Client: The target is the deoxynucleoside kinase of Singapore grouper iridovirus: MALPFLISVSGNIGAGKSSLLAALAKRGYYVQPEDFTKWGPLFNLALAEPKRYKFSSQLKILMVQMDLQREHRNGTRPLVILERASDCVLGFGKVAYDMGLMHVEEYRMLEDIHAKLDAKVDLKILLDTPPDVCRVRIGNRDREFEQAISNEYLTALHAQFIDAADVKLSGLPPKEEVVENFIKLLAQYNL

My starting design is this minibinder: DDDYYDQYDSPDLDQAIDILLDKLFGPLMKGLSKKERKKLRKRRNSKRVRRKAKRTVIFWFGG

Predicted structure:
Amino acid sequence: MALPFLISVSGNIGAGKSSLLAALAKRGYYVQPEDFTKWGPLFNLALAEPKRYKFSSQLKILMVQMDLQREHRNGTRPLVILERASDCVLGFGKVAYDMGLMHVEEYRMLEDIHAKLDAKVDLKILLDTPPDVCRVRIGNRDREFEQAISNEYLTALHAQFIDAADVKLSGLPPKEEVVENFIKLLAQYNL
Amino acid sequence: DDDYYDQYDSPDLDQAIDILLDKLFGPLMKGLSKKERKKLRKRRNSKRVRRKAKRTVIFWFGG
């Protein structure tokens, strides 16, 4: 068989990822959003008490994402564009550990579970927008949100996304050009 | 990209948005007059701020 080909698209908030994915969906590509309905209620608890619940919420999200990847691996769609890969979920876990929201043994458990249960993505594409540009695109209105998404957080996540990616696509051009460059990138992989 | 996040809608997400907004805006209410607090609460509850909170919540813990 030609097995289903699984692509993921990673990127920071403000990188242009949601715009890219929406545009690809309008062009007829199958875009699989995160299976958000399975995140709660641990996600809500982790927002309220991060030190207490970040590990369990991250583990839940990791397992949901790996199950979603496995579902598509075993499915019949020839090309699936995933909003992100399980490797990115590990990256969020690593940043949480570095921030003191997770014990080292909890993070090692995330790594071990991922290594054992992952259904790999075939091509991991980073929408590569520098963190300082992401901050500008998020905007400086409602600066209260800088407490939730700091410049340091954007930088730390960007490093994790780079580490996980197979290939980078610049997020600096206008939206329409990013879409065309994405499609050209797929053609380079005969997709 | 308001259209893309429309597919993310659930009571759990609504609660998460409120938790985040309470964490970000709650401390700022202390020490404000009644008039100032009303103005800040109106901004906190605005469609624009709630959309930003939704995107932040989705990104911060999962993506």
């Amino acid at each position: 068989m030609a097995l289903p080909f699984l692509i993921s698209v990673s990127g920071n908030i403000g990188a242009g990822k949601s715009s890219l994915l929406a545009a690809l969906a309008k062009r007829g590509y199958y875009v699989q959003p995160e299976d958000f309905t399975k995140w709660g209620p641990l996600f809500n608890l982790a927002l309220a008490e991060p030190k207490r619940y970040k590990f369990s919420s991250q583990l839940k999200i990791l397992m949901v994402q790996m199950d979603l990847q496995r579902e598509h691996r075993n499915g019949t769609r020839p090309l699936v564009i995933l909003e992100r890969a399980s490797d990115c979920v590990l990256g969020f876990g690593k940043v949480a550990y570095d921030m003191g929201l997770m014990h080292v043994e909890e993070y090692r458990m995330l790594e071990d579970i991922h290594a054992k249960l992952d259904a790999k993505v075939d091509l991991k594409i980073l929408l590569d927008t520098p963190p300082d540009v992401c901050r500008v695109r998020i905007g400086n209105r409602d600066r209260e949100f800088e407490q939730a998404i700091s410049n340091e957080y954007l930088t730390a996540l960007h490093a994790q996304f780079i580490d996980a990616a197979d290939v980078k696509l610049s997020g600096l051009p206008p939206k329409e050009e990013v879409v065309e460059n994405f499609i050209k990138l797929l053609a380079q992989y005969n997709l | 990209d308001d259209d893309y996040y429309d597919q993310y809608d659930s009571p759990d997400l609504d609660q998460a948005i409120d938790i985040l907004l309470d964490k970000l805006f709650g401390p700022l209410m202390k020490g404000l007059s009644k008039k100032e607090r009303k103005k800040l609460r109106k901004r906190r509850n605005s469609k624009r701020v709630r959309r930003k909170a939704k995107r932040t919540v989705i990104f911060w813990f999962g993506g």

Where does it sit?

Consultant: Across target helices bearing Ser18, Phe36, Asn44 and Phe145, and loops bearing Ile13, Glu83 and Asp142. All structures and binding effects here are computed by prediction, not measured in a laboratory.

Client: Is the predicted effect of R48N/A53L/G63R on affinity positive, negative or null?

Consultant: Strongly negative, with no reliable pose. In the binder's fourth helix, Arg48 originally pairs with target Asp142, and Ala53 rests against target Phe145. Losing that charge, crowding Phe145 or enlarging the terminal glycine could each be responsible.

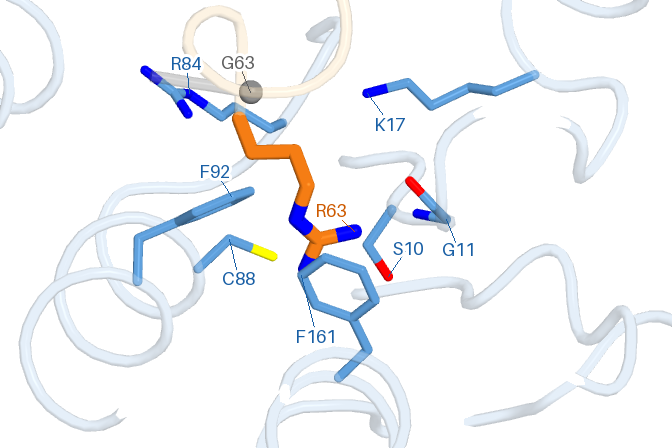
G63R overlaid on the earlier pose near Lys17, Arg84 and Phe92, with the old side chain gray, the new orange and target residues blue. These views use one predicted model apiece and draw its polar contacts as dashes; the text follows the consensus of the predictions, so the two can differ.

Client: Is G63M a stronger or weaker binder than the incumbent?

Consultant: Stronger, by prediction, so it is carried forward. Gly63 grazes target Lys17, Glu34, Arg84 and Phe92, while Met63 only brushes target Lys54 and Gln58. Binder Asp2 gains a salt bridge to target Lys26, so the benefit may come from a shifted fit.

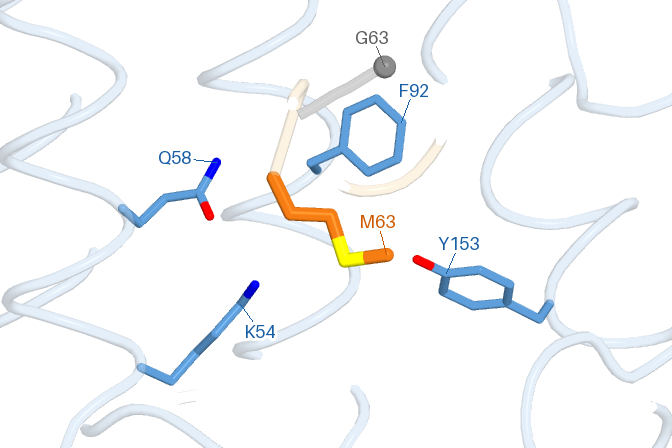
G63M near Lys54, Gln58 and Phe92, with the old binder overlaid on the new pose.

Client: In what direction, if any, would L13M move binding?

Consultant: Predicted binding stays put, and Leu13 stays too. Either side chain lies against target Phe36 from the second helix, and their similar size and hydrophobicity probably make them interchangeable here.

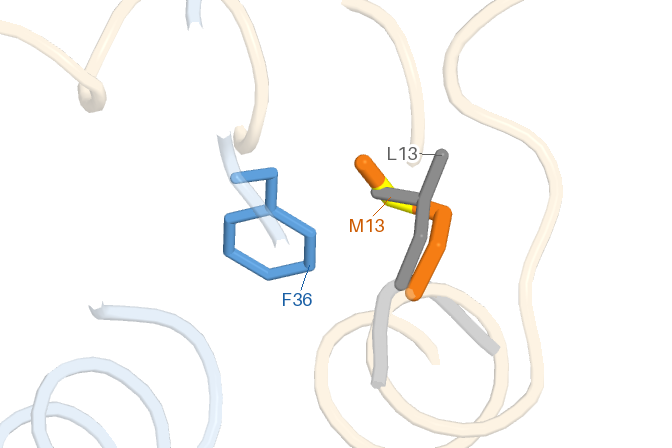
L13M beside Phe36.

Client: What effect does L21Q/L24F have on affinity?

Consultant: A large negative one is predicted, without a dependable pose. Binder Leu21 skims target Phe145, and Leu24 lies against target Glu144, Phe145 and Gln147. A polar glutamine or a bulky ring could disturb this face of the second helix.

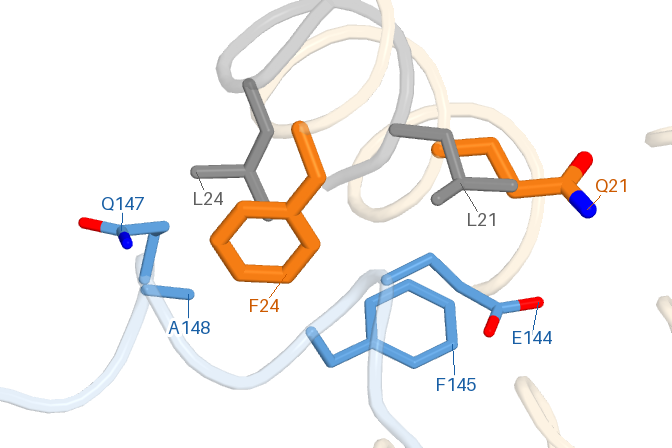
L21Q/L24F near Glu144, Phe145 and Gln147.

Client: Is the G62L variant stronger or weaker?

Consultant: Much weaker, as modelled. Gly62, at the end of the fourth helix, lightly contacts target Gln58, Arg84, Val89 and Phe92. Leucine reaches target Glu34 and Trp39 and hydrogen-bonds to Arg84 through its backbone, but the binder's first helix loses links to target Lys26 and Ser18. I infer that the added bulk unsettles the fit.

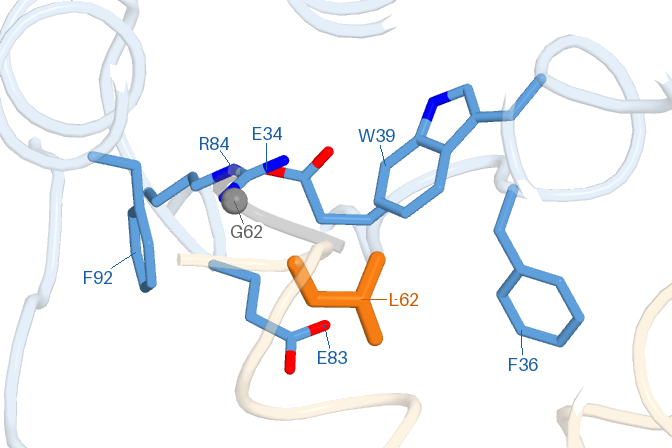
G62L among Glu34, Trp39 and Arg84.

Client: Which way would I17V/I19E/R48K move binding?

Consultant: Sharply downward in the prediction, leaving no trustworthy pose. Binder Ile17 has no consistent target contact, Ile19 covers target Asn44, Leu47 and Ala48, and Arg48 pairs with target Asp142. Glutamate may suit that largely nonpolar patch poorly, and lysine may not reproduce arginine's geometry, but these causes cannot be separated.

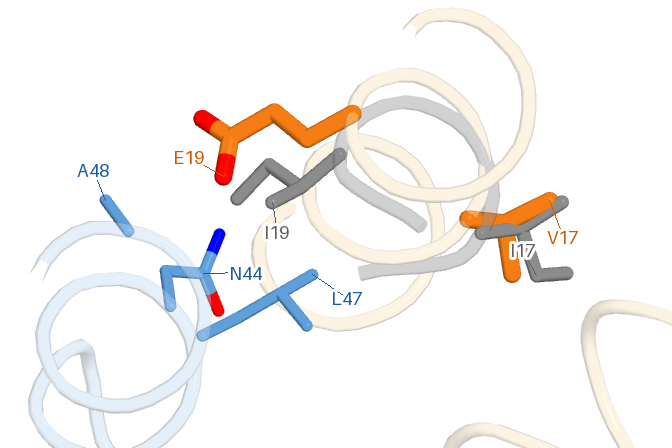
I19E and I17V, with Asn44, Leu47 and Ala48.

Client: Is the effect of F25E/K52M positive, negative or null?

Consultant: The predicted effect is heavily negative. Binder Phe25 leans on target Glu144, whereas glutamate loses contact, perhaps through charge repulsion. Met52 keeps Lys52's contact with target Phe145 and adds Ile138, but cannot make its hydrogen bond to the target's Arg141 backbone. Binder Arg43 also loses its salt bridge to Asp142.

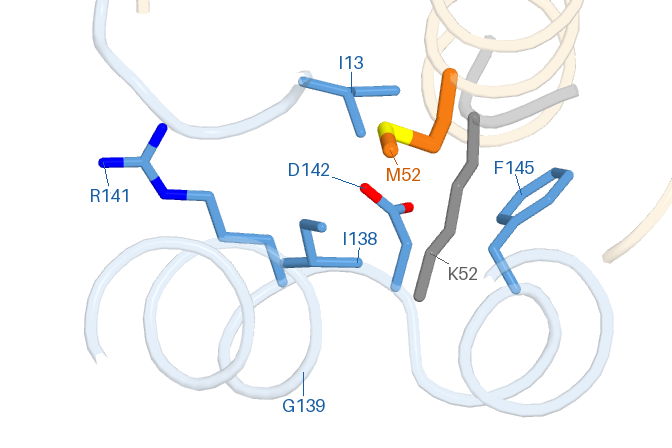
K52M near Ile138, Arg141 and Phe145.

Client: Is D3T/I19K stronger or weaker than the incumbent?

Consultant: Neither. It is predicted to be about on par and is not kept. Binder Asp3's hydrogen bond to target Ser18 and Ile19's packing both disappear, with no lasting contacts from their replacements. New hydrogen bonds from binder Lys52 to the target backbone at Ile138 and Asn140 may compensate.

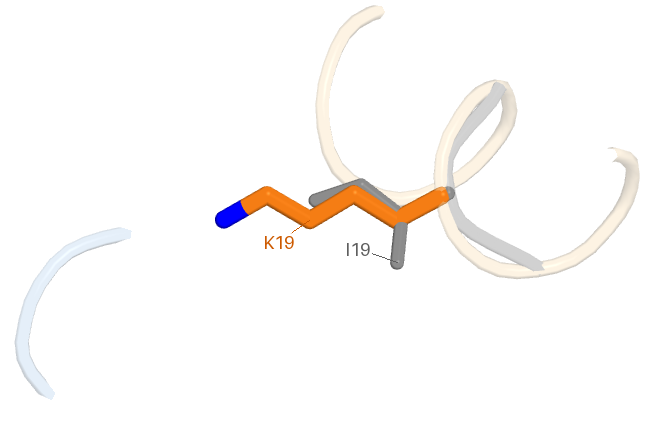
I19K, with the old binder overlaid on the new pose and no target residue near enough to draw.

Client: In what direction would D12E/T56V/W60L move binding?

Consultant: Upward, by prediction, and this becomes the incumbent. In the second helix, Glu12 trades Asp12's contacts with target Gly40, Pro41 and Asn44 for Phe36 and Thr37. In the fourth, Val56 touches target Phe145 as well as Ile149, plausibly because a methyl suits these nonpolar neighbours better than threonine's hydroxyl. Leu60 keeps target Phe43, Ile149 and Tyr153, though it loses tryptophan's hydrogen bond to Tyr153. No single substitution can take the credit.

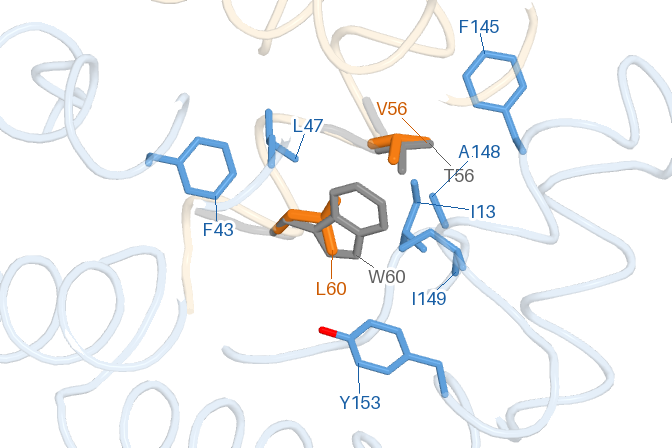
W60L and T56V among Phe43, Phe145, Ile149 and Tyr153.

Client: What is the effect of D2N/Y8H on affinity?

Consultant: Negative, in the prediction. Binder Asp2, now paired with target Lys175, loses that salt bridge as neutral asparagine. In the first helix, the smaller His8 keeps target Phe36 but gives up Tyr8's packing and hydrogen bond with target Glu34. Either loss could matter.

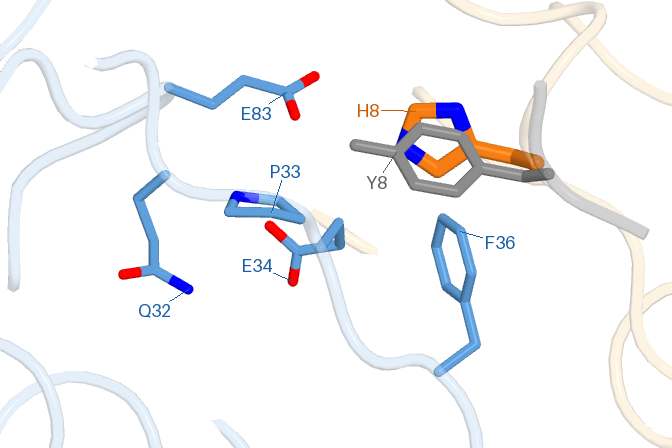
Y8H near Glu34, Phe36 and Glu83.

Client: Does Q15A/I19M make a stronger or weaker binder?

Consultant: A far weaker one is predicted. Both residues at binder position 15 just reach target Asn44, and Met19 covers the same patch as Ile19. Binder Glu12 does leave target Phe36 and Thr37, but the local contacts do not explain so large a drop.

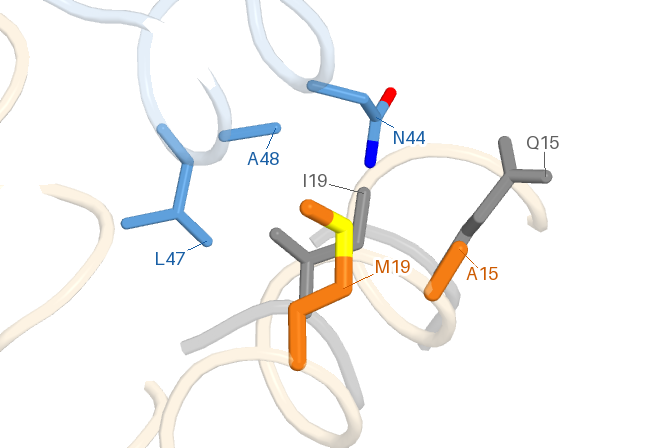
Q15A/I19M beside Asn44, Leu47 and Ala48.

Client: Where would V56R move binding?

Consultant: Downward, as computed. Arginine keeps valine's contacts with target Phe145 and Ile149 and adds a hydrogen bond to the target's Ile138 backbone. Meanwhile binder Tyr5 loses target Glu83. A long, charged side chain seems to fit this hydrophobic spot less well than a compact one.

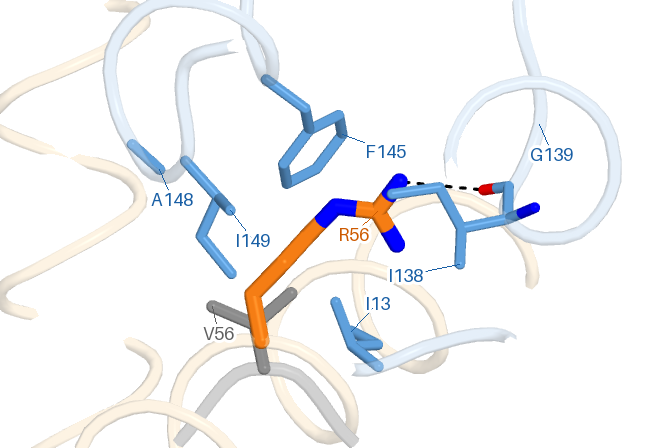
V56R near Ile138, Phe145 and Ile149.

Client: Is the effect of I19Y/F59I/M63L positive, negative or null?

Consultant: Strongly negative by prediction, with no credible pose. Binder Phe59 nestles among target Asn12, Ile13, Phe92, Ile149, Leu157 and Phe161, a mostly hydrophobic pocket that isoleucine might underfill. Yet Ile19's contact with target Leu47 and Met63's present contact with target Phe92 are also at stake, so the cause is uncertain.

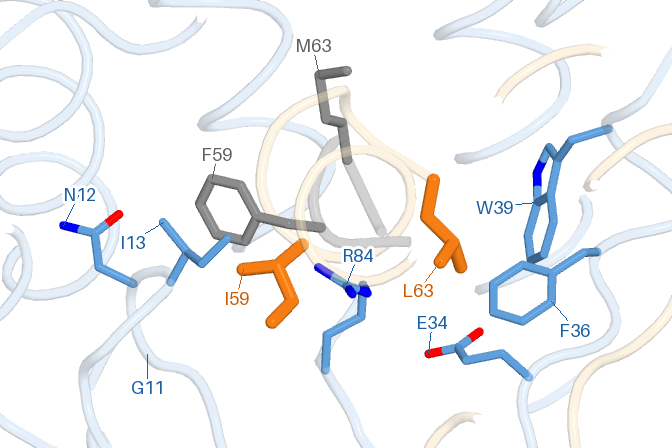
F59I and M63L, with Asn12, Ile13, Trp39 and Arg84.

Client: Is I19L stronger or weaker than the incumbent?

Consultant: It is predicted to be weaker. Leucine touches the same target residues, Asn44, Leu47 and Ala48, while binder Tyr4 loses target Val31 and Tyr5 loses Glu83. Different branching may nudge the pose, though the contacts give no clear explanation.

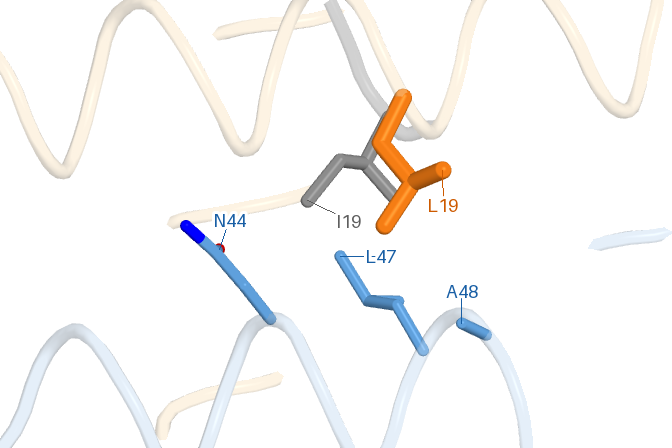
I19L against Asn44, Leu47 and Ala48.

Client: In what direction would L13M/M63G move binding?

Consultant: Upward, in the prediction, and both substitutions are kept. Met13 retains the contact with target Phe36. Gly63 gives up methionine's packing against target Phe92 and makes a backbone hydrogen bond to target Lys54, while binder Tyr4 takes over Glu83 from Tyr5. L13M alone was neutral earlier, and methionine beat glycine at 63, so these preferences apparently depend on the surrounding sequence.

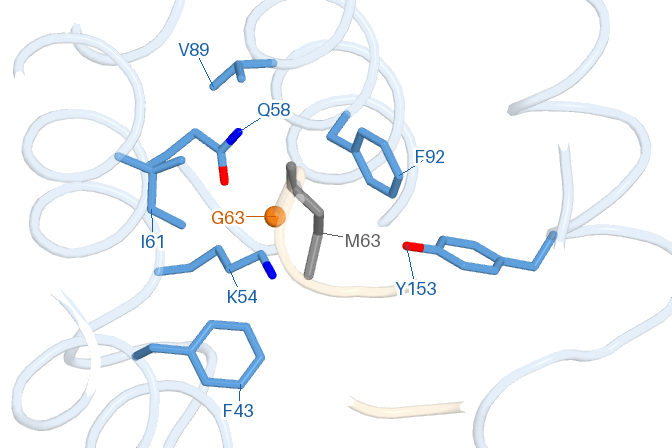
M63G near Lys54, Gln58 and Phe92.

Client: Which design comes out best overall?

Consultant: That last one, carrying D12E/L13M/T56V/W60L. It has a confidently modelled interface and is predicted to bind far better than the start: DDDYYDQYDSPEMDQAIDILLDKLFGPLMKGLSKKERKKLRKRRNSKRVRRKAKRVVIFLFGG

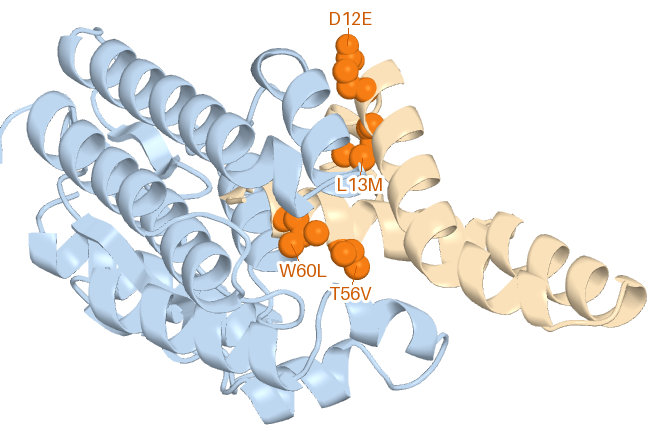
The final complex, with the target pale blue, the binder pale orange and side chains that differ from the start as orange spheres.

Client: So what does this target want from a binder?

Consultant: The predictions favor a hydrophobic face on the binder's fourth helix: Phe59 in the pocket by target Phe92, compact Val56 against Phe145 and Ile149, Leu60 against Phe43 and Tyr153, and glycine at 62. The best design also sets binder Leu21, Leu24 and Phe25 around target Glu144 and Phe145, with positive Arg43 and Arg48 facing target Asp142 and Lys52 bonding to the backbone nearby. Binder Tyr4 and Tyr8 hydrogen-bond to target Glu83, while Glu12 and Met13 cover target Phe36. Most of these positions were never varied alone, so their individual weight is uncertain.

At binder position 19 the predictions favor isoleucine over leucine, although lysine is tolerated alongside D3T, and at 63 the choice depends on context. They argue against leucine at 62 and arginine at 56, where new contacts come with weaker predicted binding.